Client: The target is phage tail protein I from Alphaproteobacteria, possibly one domain of it: MTDDVAALADFPLRLRMASWFSFVGTPLTDAEREDVEEYTQALGLGSLVLAELGDWREVEACIKQTDWDAAWWQAEEDRRKALFEQAQAKVGDMALTRALTNLSDKVSDIVHGAAAVAASRGGVADQGLTRSAAGAATMSAYQAAVEKAADVDVTKKTGGHAFAAKFRLFEAGHWPLCVRAGTFYIF

My starting design is a 68-residue minibinder: MEKKSPISIDDAKILIRIFKKLGGDDPEVLEIAEKIADDFKDGKPVVSFSELFSIMIKTLANSSKKKR

This is the structural model for those sequences.
Amino acid sequence: MTDDVAALADFPLRLRMASWFSFVGTPLTDAEREDVEEYTQALGLGSLVLAELGDWREVEACIKQTDWDAAWWQAEEDRRKALFEQAQAKVGDMALTRALTNLSDKVSDIVHGAAAVAASRGGVADQGLTRSAAGAATMSAYQAAVEKAADVDVTKKTGGHAFAAKFRLFEAGHWPLCVRAGTFYIF
Amino acid sequence: MEKKSPISIDDAKILIRIFKKLGGDDPEVLEIAEKIADDFKDGKPVVSFSELFSIMIKTLANSSKKKR
Repeated sequence: MTDDVAALADFPLRLRMASWFSFVGTPLTDAEREDVEEYTQALGLGSLVLAELGDWREVEACIKQTDWDAAWWQAEEDRRKALFEQAQAKVGDMALTRALTNLSDKVSDIVHGAAAVAASRGGVADQGLTRSAAGAATMSAYQAAVEKAADVDVTKKTGGHAFAAKFRLFEAGHWPLCVRAGTFYIF
Repeated sequence: MEKKSPISIDDAKILIRIFKKLGGDDPEVLEIAEKIADDFKDGKPVVSFSELFSIMIKTLANSSKKKR
């Protein structure tokens, strides 16, 4: 599966060891706040206010908002596209595509169940929200894999590894959700 | 603006695959996923990968609210 890309060899273990959604709605640790800082700084978003969402209803309300920050989307896409091109150059188009497809399939299977369990503990039986949670986690794993496969020293220029930092927040059991009006929302 | 094809065909396939897989048999999710795939194959302007992801998240979140 990830055997085609040596840089991703540790991902199967990371996926099994992650705390997927187990700590949503709980306060961030200092280490997790540092991960948020690394993520936002690496994307060049400046200082953002941090908003910790308390329950699944707050997440749903946030998802329904139409003011998700377009500059945030653009910063993520610019970074992902540059890293994807560098990863292709290092490992080859076919090998990268195969590895990312297989990783995404494996992650989505794991996180769908984990999201459902976490929502049930939160008193919510909403398939749409659990599907959205699973989608977010899967995308973060994909982005982290692209960044890892690119294996470039972006930290010296951008202040960190954006997608690795976001993925660590998912691994720690949280859901970094979106940016709106200078505020970073995390569950 | 300009030609709007900011993602590769392979990236689009992966995102659409995830979208369909997580949406299950929800007919509205499948319809949106197929429309995105058809628009991409037809060379129509598509949004960025991250904007497609935002559409996916919002569409999935609403999927259970339309059944009665």

How does it sit?

Consultant: Every structure and outcome here is computed, and none is measured. The binder lays its first and third helices against a mostly helical site. Its nonpolar side chains cover the target's Ile63, Gly135, Ala136, Met139 and Tyr142. Around them, binder Asp11 pairs with target Arg80, Arg17 and Lys21 with target Asp105, and Lys65 with target Glu60 and Asp126.

Client: What do Lys21His and Ser63Trp do together?

Consultant: This mutant is predicted to bind worse than the start. First-helix Lys21 forms salt bridges with the target's Asp105 and Asp109, while third-helix Ser63 hydrogen-bonds to target Arg131. Histidine is mostly neutral and tryptophan bulky, so either could disrupt these contacts, but the mutant's placement is too uncertain to tell.

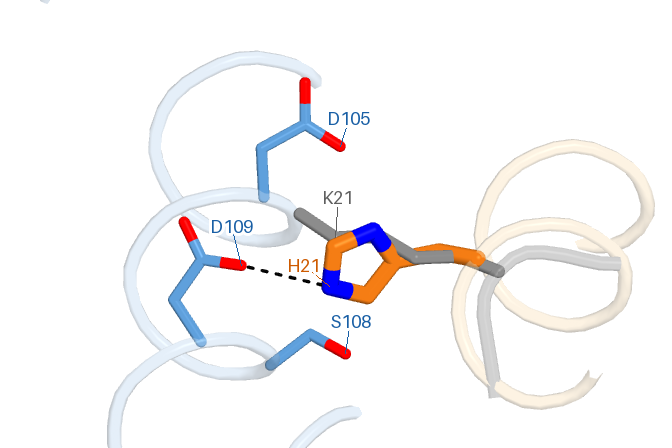
Lys21His beside target Asp105, Ser108 and Asp109, with the old side chain gray, the new one orange and target residues blue. In every panel, a dashed line is a polar contact in that particular model; the text follows the consensus of the predictions, so the two can differ.

Client: And Lys21Glu with Ser54Asn?

Consultant: The pair scores below the start, again without a reliable pose. Glutamate would face the target's two aspartates, so repulsion is plausible. However, third-helix Ser54 lies against target Trp68 and Trp73, and its replacement may also contribute.

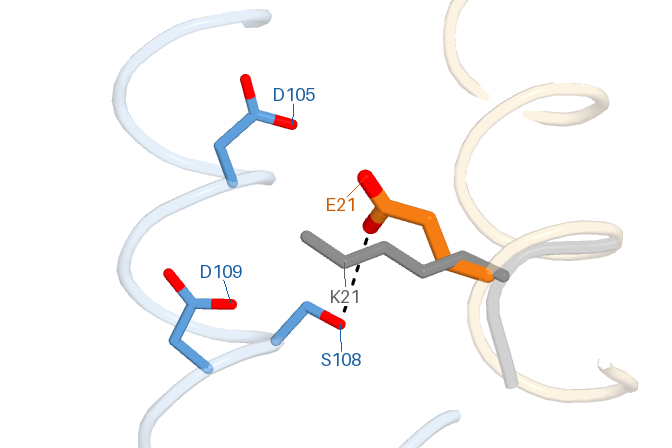
Lys21Glu with target Asp105, Ser108 and Asp109.

Client: What about Leu15Thr, in the first helix?

Consultant: It is a better predicted binder and becomes the running best. Threonine touches target Met139, as leucine does. Binder Ser8 and Asp10 now reach target Phe84, and Ile14 reaches target Thr97, though Phe49 leaves target Tyr142. The smaller side chain may let the helix settle differently.

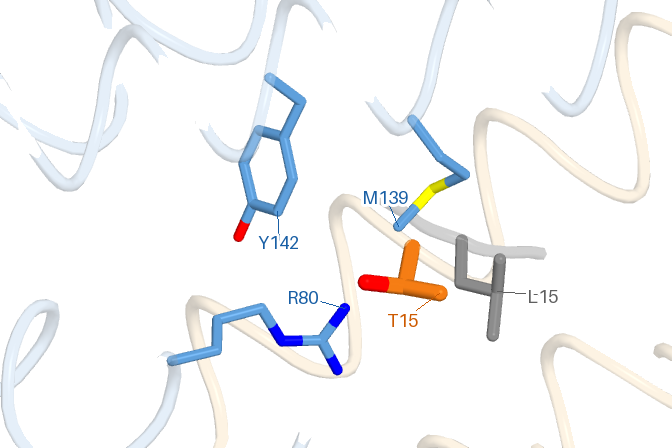
Leu15Thr with target Arg80, Met139 and Tyr142.

Client: How does Lys58Arg fare on that background?

Consultant: Predicted binding is worse. From the third helix, lysine hydrogen-bonds to the backbone of target Ile63 and Gln65 and rests against Trp68. Arginine trades these for contact with target Lys64, so keeping the charge is evidently not enough.

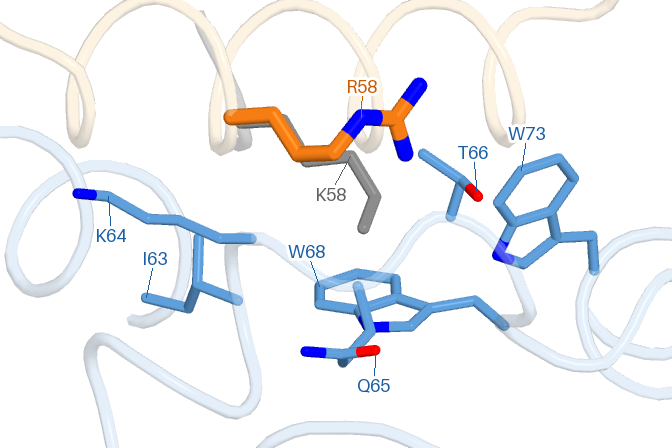
Lys58Arg with target Ile63, Lys64, Gln65 and Trp68.

Client: Suppose the third helix takes Ser50Lys and Ala61Asn.

Consultant: The score is about level, so the running best stays. Lysine gives up serine's hydrogen bond to the target's Trp73 backbone but lies along both Trp68 and Trp73. Asparagine only grazes target Ile63, where alanine sits snugly. Gains and losses may cancel.

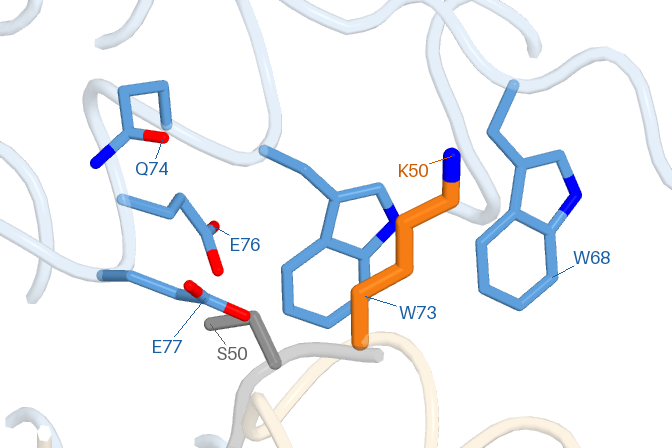
Ser50Lys with target Trp68, Trp73 and Glu77.

Client: What happens with Ile18Val and Lys65Leu?

Consultant: That mutant is a poorer predicted binder. In the first helix, valine keeps isoleucine's contacts with target Thr138 and Met139 but loses Ser104 and Tyr142. In the third, uncharged leucine cannot maintain lysine's salt bridges to target Glu60 and Asp126. Either loss could matter.

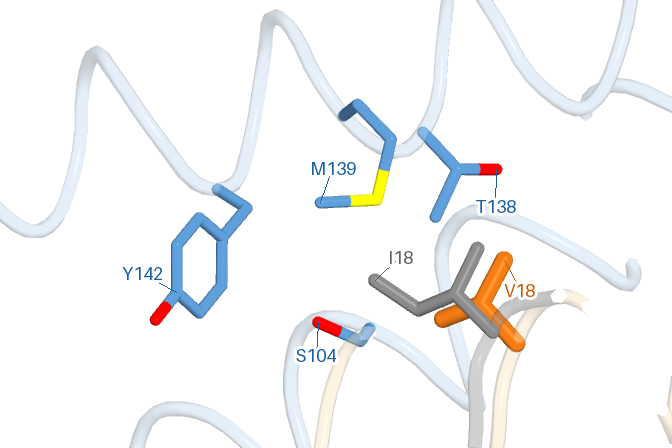
Ile18Val with target Ser104, Thr138, Met139 and Tyr142.

Client: And Glu51His plus Ala61Ser?

Consultant: They score below the running best. Both are in the third helix, where Glu51 touches target Trp73 and Ala61 touches target Ile63. The mutant has no dependable pose, so contacts cannot explain the drop.

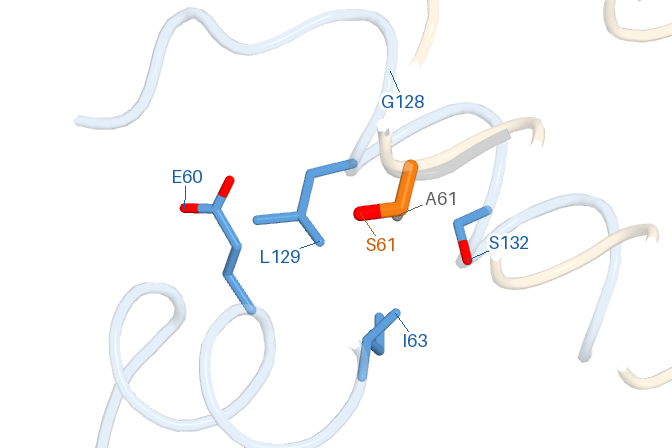
Ala61Ser with target Glu60, Ile63 and Ser132.

Client: What comes of Asp11Glu with Met56Ser?

Consultant: The model predicts worse binding and cannot place the binder with confidence. First-helix Asp11 pairs with target Arg80 and hydrogen-bonds to Tyr142, which glutamate could also do in principle. Third-helix Met56 covers target Gly135, and little serine might leave that surface bare.

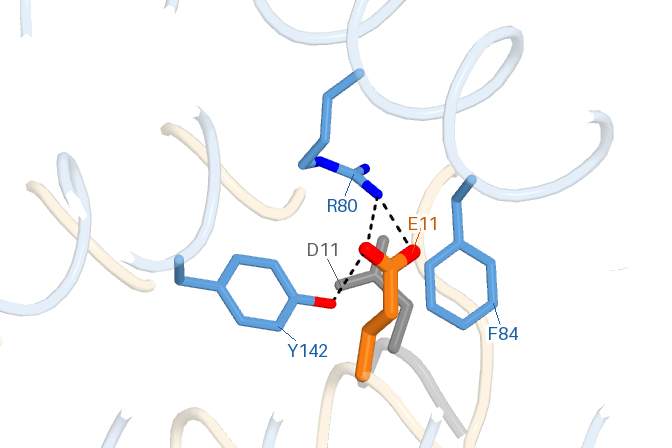
Asp11Glu with target Arg80, Phe84 and Tyr142.

Client: How about Arg17Tyr alone?

Consultant: It is predicted to bind worse. This first-helix arginine lies against target Thr101 and forms a salt bridge with Asp105. Tyrosine hydrogen-bonds to that aspartate but loses the Thr101 contact and the charge pairing, suggesting that this acidic patch prefers a cation.

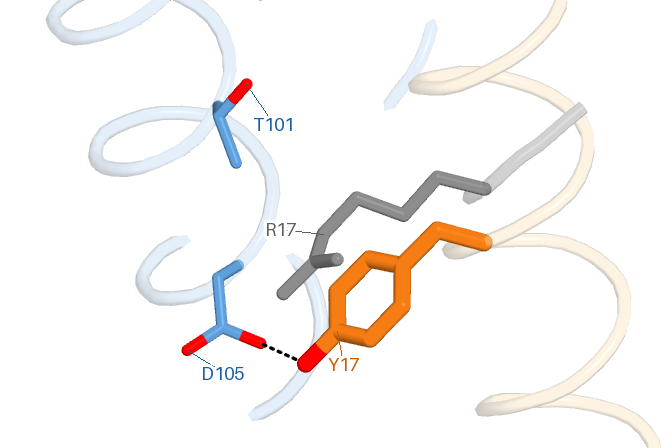
Arg17Tyr with target Thr101 and Asp105.

Client: What if Asp11Glu comes with Ser48Thr?

Consultant: This combination scores above the running best and replaces it. Glutamate preserves the contacts with target Arg80, Phe84 and Tyr142. In the loop before the third helix, threonine touches target Glu77, whereas serine touches Trp73. Neither substitution earns sole credit, but glutamate's acceptability here points to Met56Ser as the likelier problem earlier.

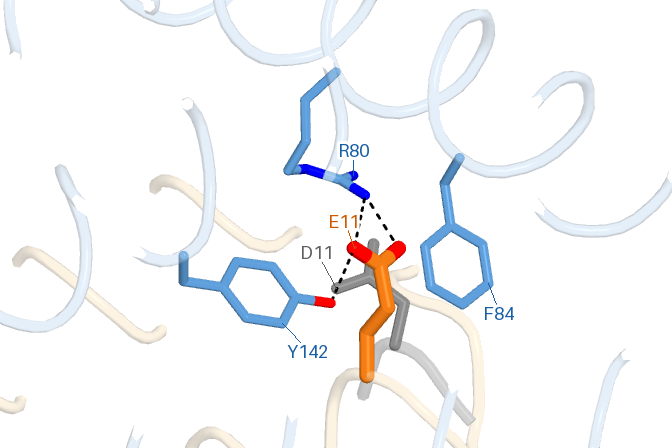
Asp11Glu with target Arg80, Phe84 and Tyr142.

Client: From there, what do Thr48Ser and Ser63Ala do?

Consultant: They make a poorer predicted binder. The restored loop serine still touches target Glu77, while alanine lacks the hydroxyl that bonds binder Ser63 to target Arg131. That bond is the visible loss, although the reversion may also count.

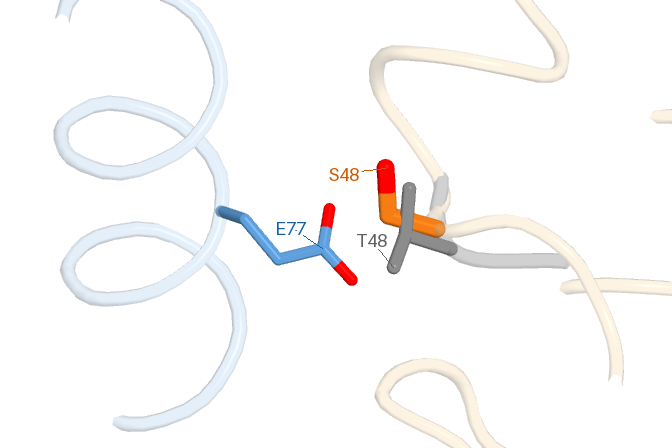
Thr48Ser with target Glu77.

Client: And Glu2Arg together with Met56Asp?

Consultant: The mutant scores below the running best. Position 2, in the binder's opening loop, makes no lasting target contact either way. Aspartate abandons methionine's contacts with target Gly135 and Met139 and merely brushes Ile63 and Ser132. A short, charged side chain probably suits this nonpolar patch poorly.

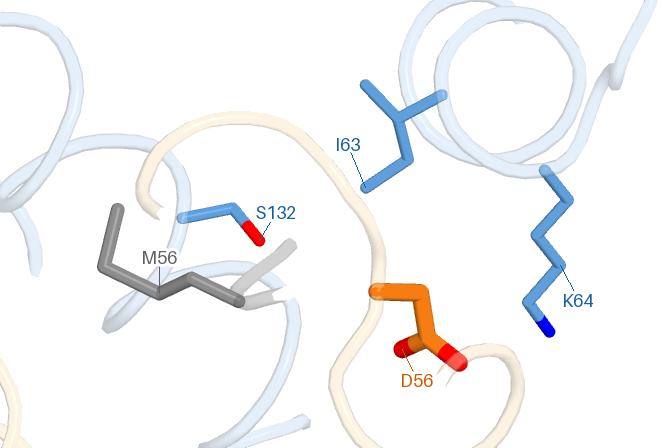
Met56Asp with target Ile63, Lys64 and Ser132, the old binder overlaid on the new pose.

Client: What about Glu11Gln and Lys58Thr?

Consultant: Predicted binding is far worse. Neutral glutamine still touches target Phe84 but loses the Arg80 salt bridge and Tyr142 hydrogen bond. Threonine touches target Trp68 without making lysine's backbone bonds to Ile63 and Gln65. Both helices lose polar anchors, so the blame cannot be divided.

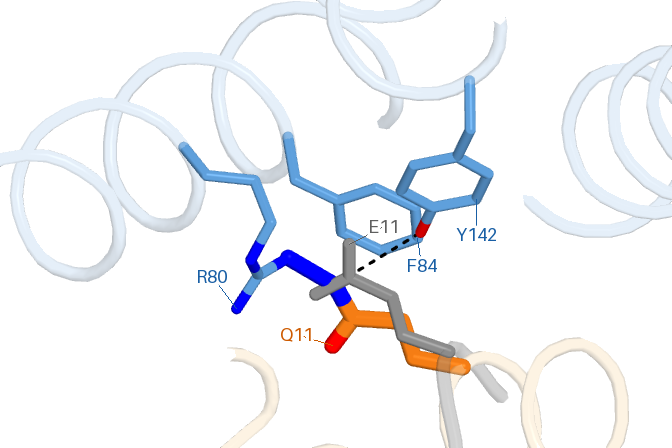
Glu11Gln with target Arg80, Phe84 and Tyr142.

Client: How do Ser50Ala and Ile57Trp compare?

Consultant: They score far below the running best. Alanine stays against target Trp73 and Glu77 but lacks serine's side-chain hydrogen bonds. Third-helix Ile57 nestles among target Ile63, Ser132, Gly135 and Ala136; tryptophan keeps only Ile63 and adds Trp68. Binder Lys21 also loses its bonds to target Asp105, hinting that the extra bulk shifts the whole binder.

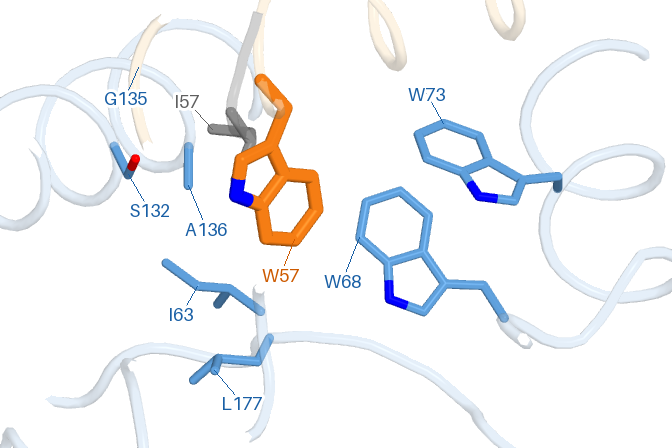
Ile57Trp with target Ile63, Trp68, Ser132, Gly135 and Ala136.

Client: And Lys21Tyr by itself?

Consultant: It is a far poorer predicted binder. Tyrosine touches target Ser108 and hydrogen-bonds to Asp109, but lysine's salt bridges to Asp105 and Asp109 vanish. This single substitution supports a need for positive charge, consistent with the histidine and glutamate mutants.

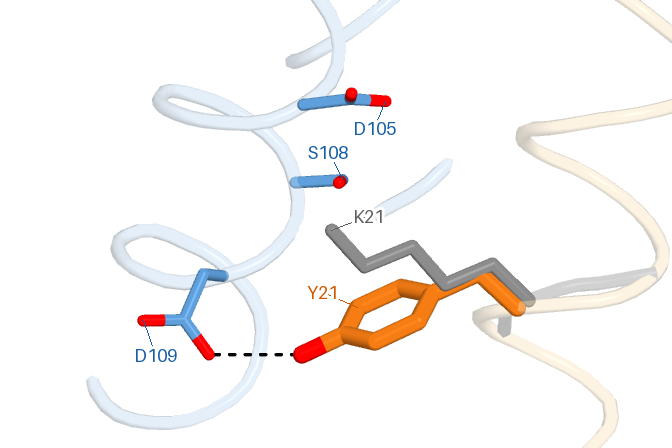
Lys21Tyr with target Asp105, Ser108 and Asp109.

Client: What does Lys58Arg do alongside Asn62Phe?

Consultant: The pair is predicted to bind better, and both substitutions enter the running best. Arginine keeps the backbone bond to target Ile63 but not Gln65. Third-helix Asn62 has no stable contact, whereas phenylalanine spreads across target Glu60, Ile63 and Lys64. Binder Asp26 also gains a salt bridge with target Arg131. Since Lys58Arg alone scores lower on an earlier background, the ring is the likelier contributor.

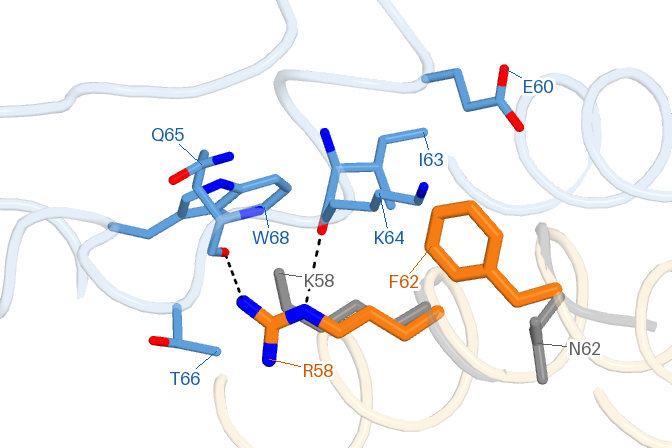
Lys58Arg and Asn62Phe with target Glu60, Ile63, Lys64 and Gln65.

Client: What about Asp10Ser, in the first helix?

Consultant: Predicted binding is essentially unchanged, and the substitution is not kept. Serine removes a like charge near target Asp93 but only skims Phe84, Asp93 and Thr97. That repulsion apparently costs little.

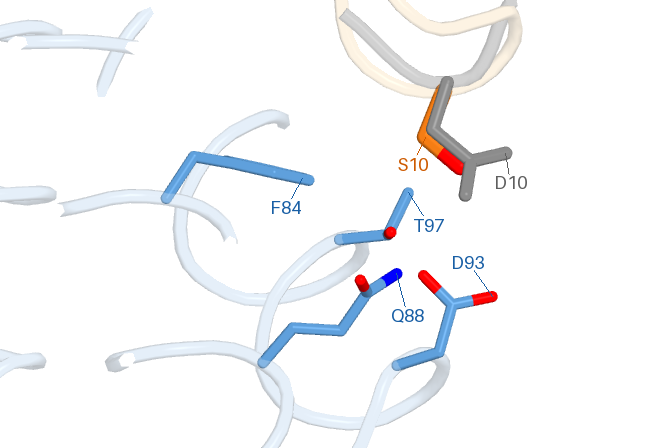
Asp10Ser with target Phe84, Asp93 and Thr97.

Client: And Ser8Pro with Ile18Val?

Consultant: This mutant is a better predicted binder and becomes the running best. In the opening loop, proline rests against target Phe84, which serine hardly reaches. Valine exchanges isoleucine's contact with target Ser104 for Met139 and retains Thr138. Proline's nonpolar ring may help, though its effect is not isolated. Valine's acceptability here makes Lys65Leu the stronger suspect in that earlier pairing.

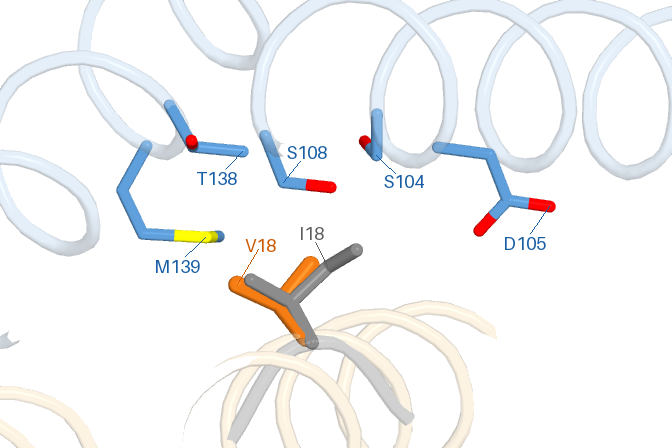
Ile18Val with target Ser104, Thr138 and Met139.

Client: Which design is best overall?

Consultant: That one, which scores far above the start and has a confidently predicted interface. It carries Ser8Pro, Asp11Glu, Leu15Thr, Ile18Val, Ser48Thr, Lys58Arg and Asn62Phe: MEKKSPIPIDEAKITIRVFKKLGGDDPEVLEIAEKIADDFKDGKPVVTFSELFSIMIRTLAFSSKKKR

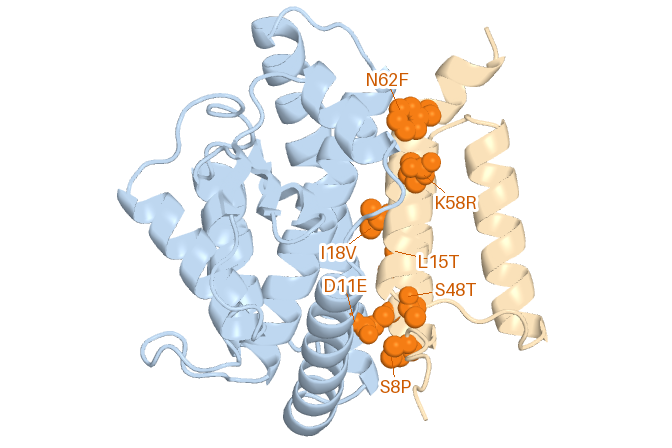
The final complex, with the target pale blue, the binder pale orange and side chains that differ from the start as orange spheres.

Client: So what does this target want?

Consultant: The predictions favor a nonpolar center ringed by complementary charges. Binder Ile14, Val18, Phe49, Phe53, Met56 and Ile57 cover the target's surface around Gly135, Met139 and Tyr142, and threonine beats leucine at binder position 15. At the edges, the best design puts proline at 8 against target Phe84 and phenylalanine at 62 against target Ile63.

For charge, they favor an acid at binder position 11 facing target Arg80, arginine at 17 and especially lysine at 21 facing target Asp105 and Asp109, and lysine at 65 facing target Glu60 and Asp126. A long hydrogen-bond donor at binder position 58 suits the target's Ile63 backbone.

They argue against tyrosine at binder position 17 or 21. More tentatively, since the evidence comes from paired substitutions, they disfavor removing the charge at 11 or 65, losing the hydroxyl at 63, putting a short polar residue at 56, or crowding 57 with tryptophan.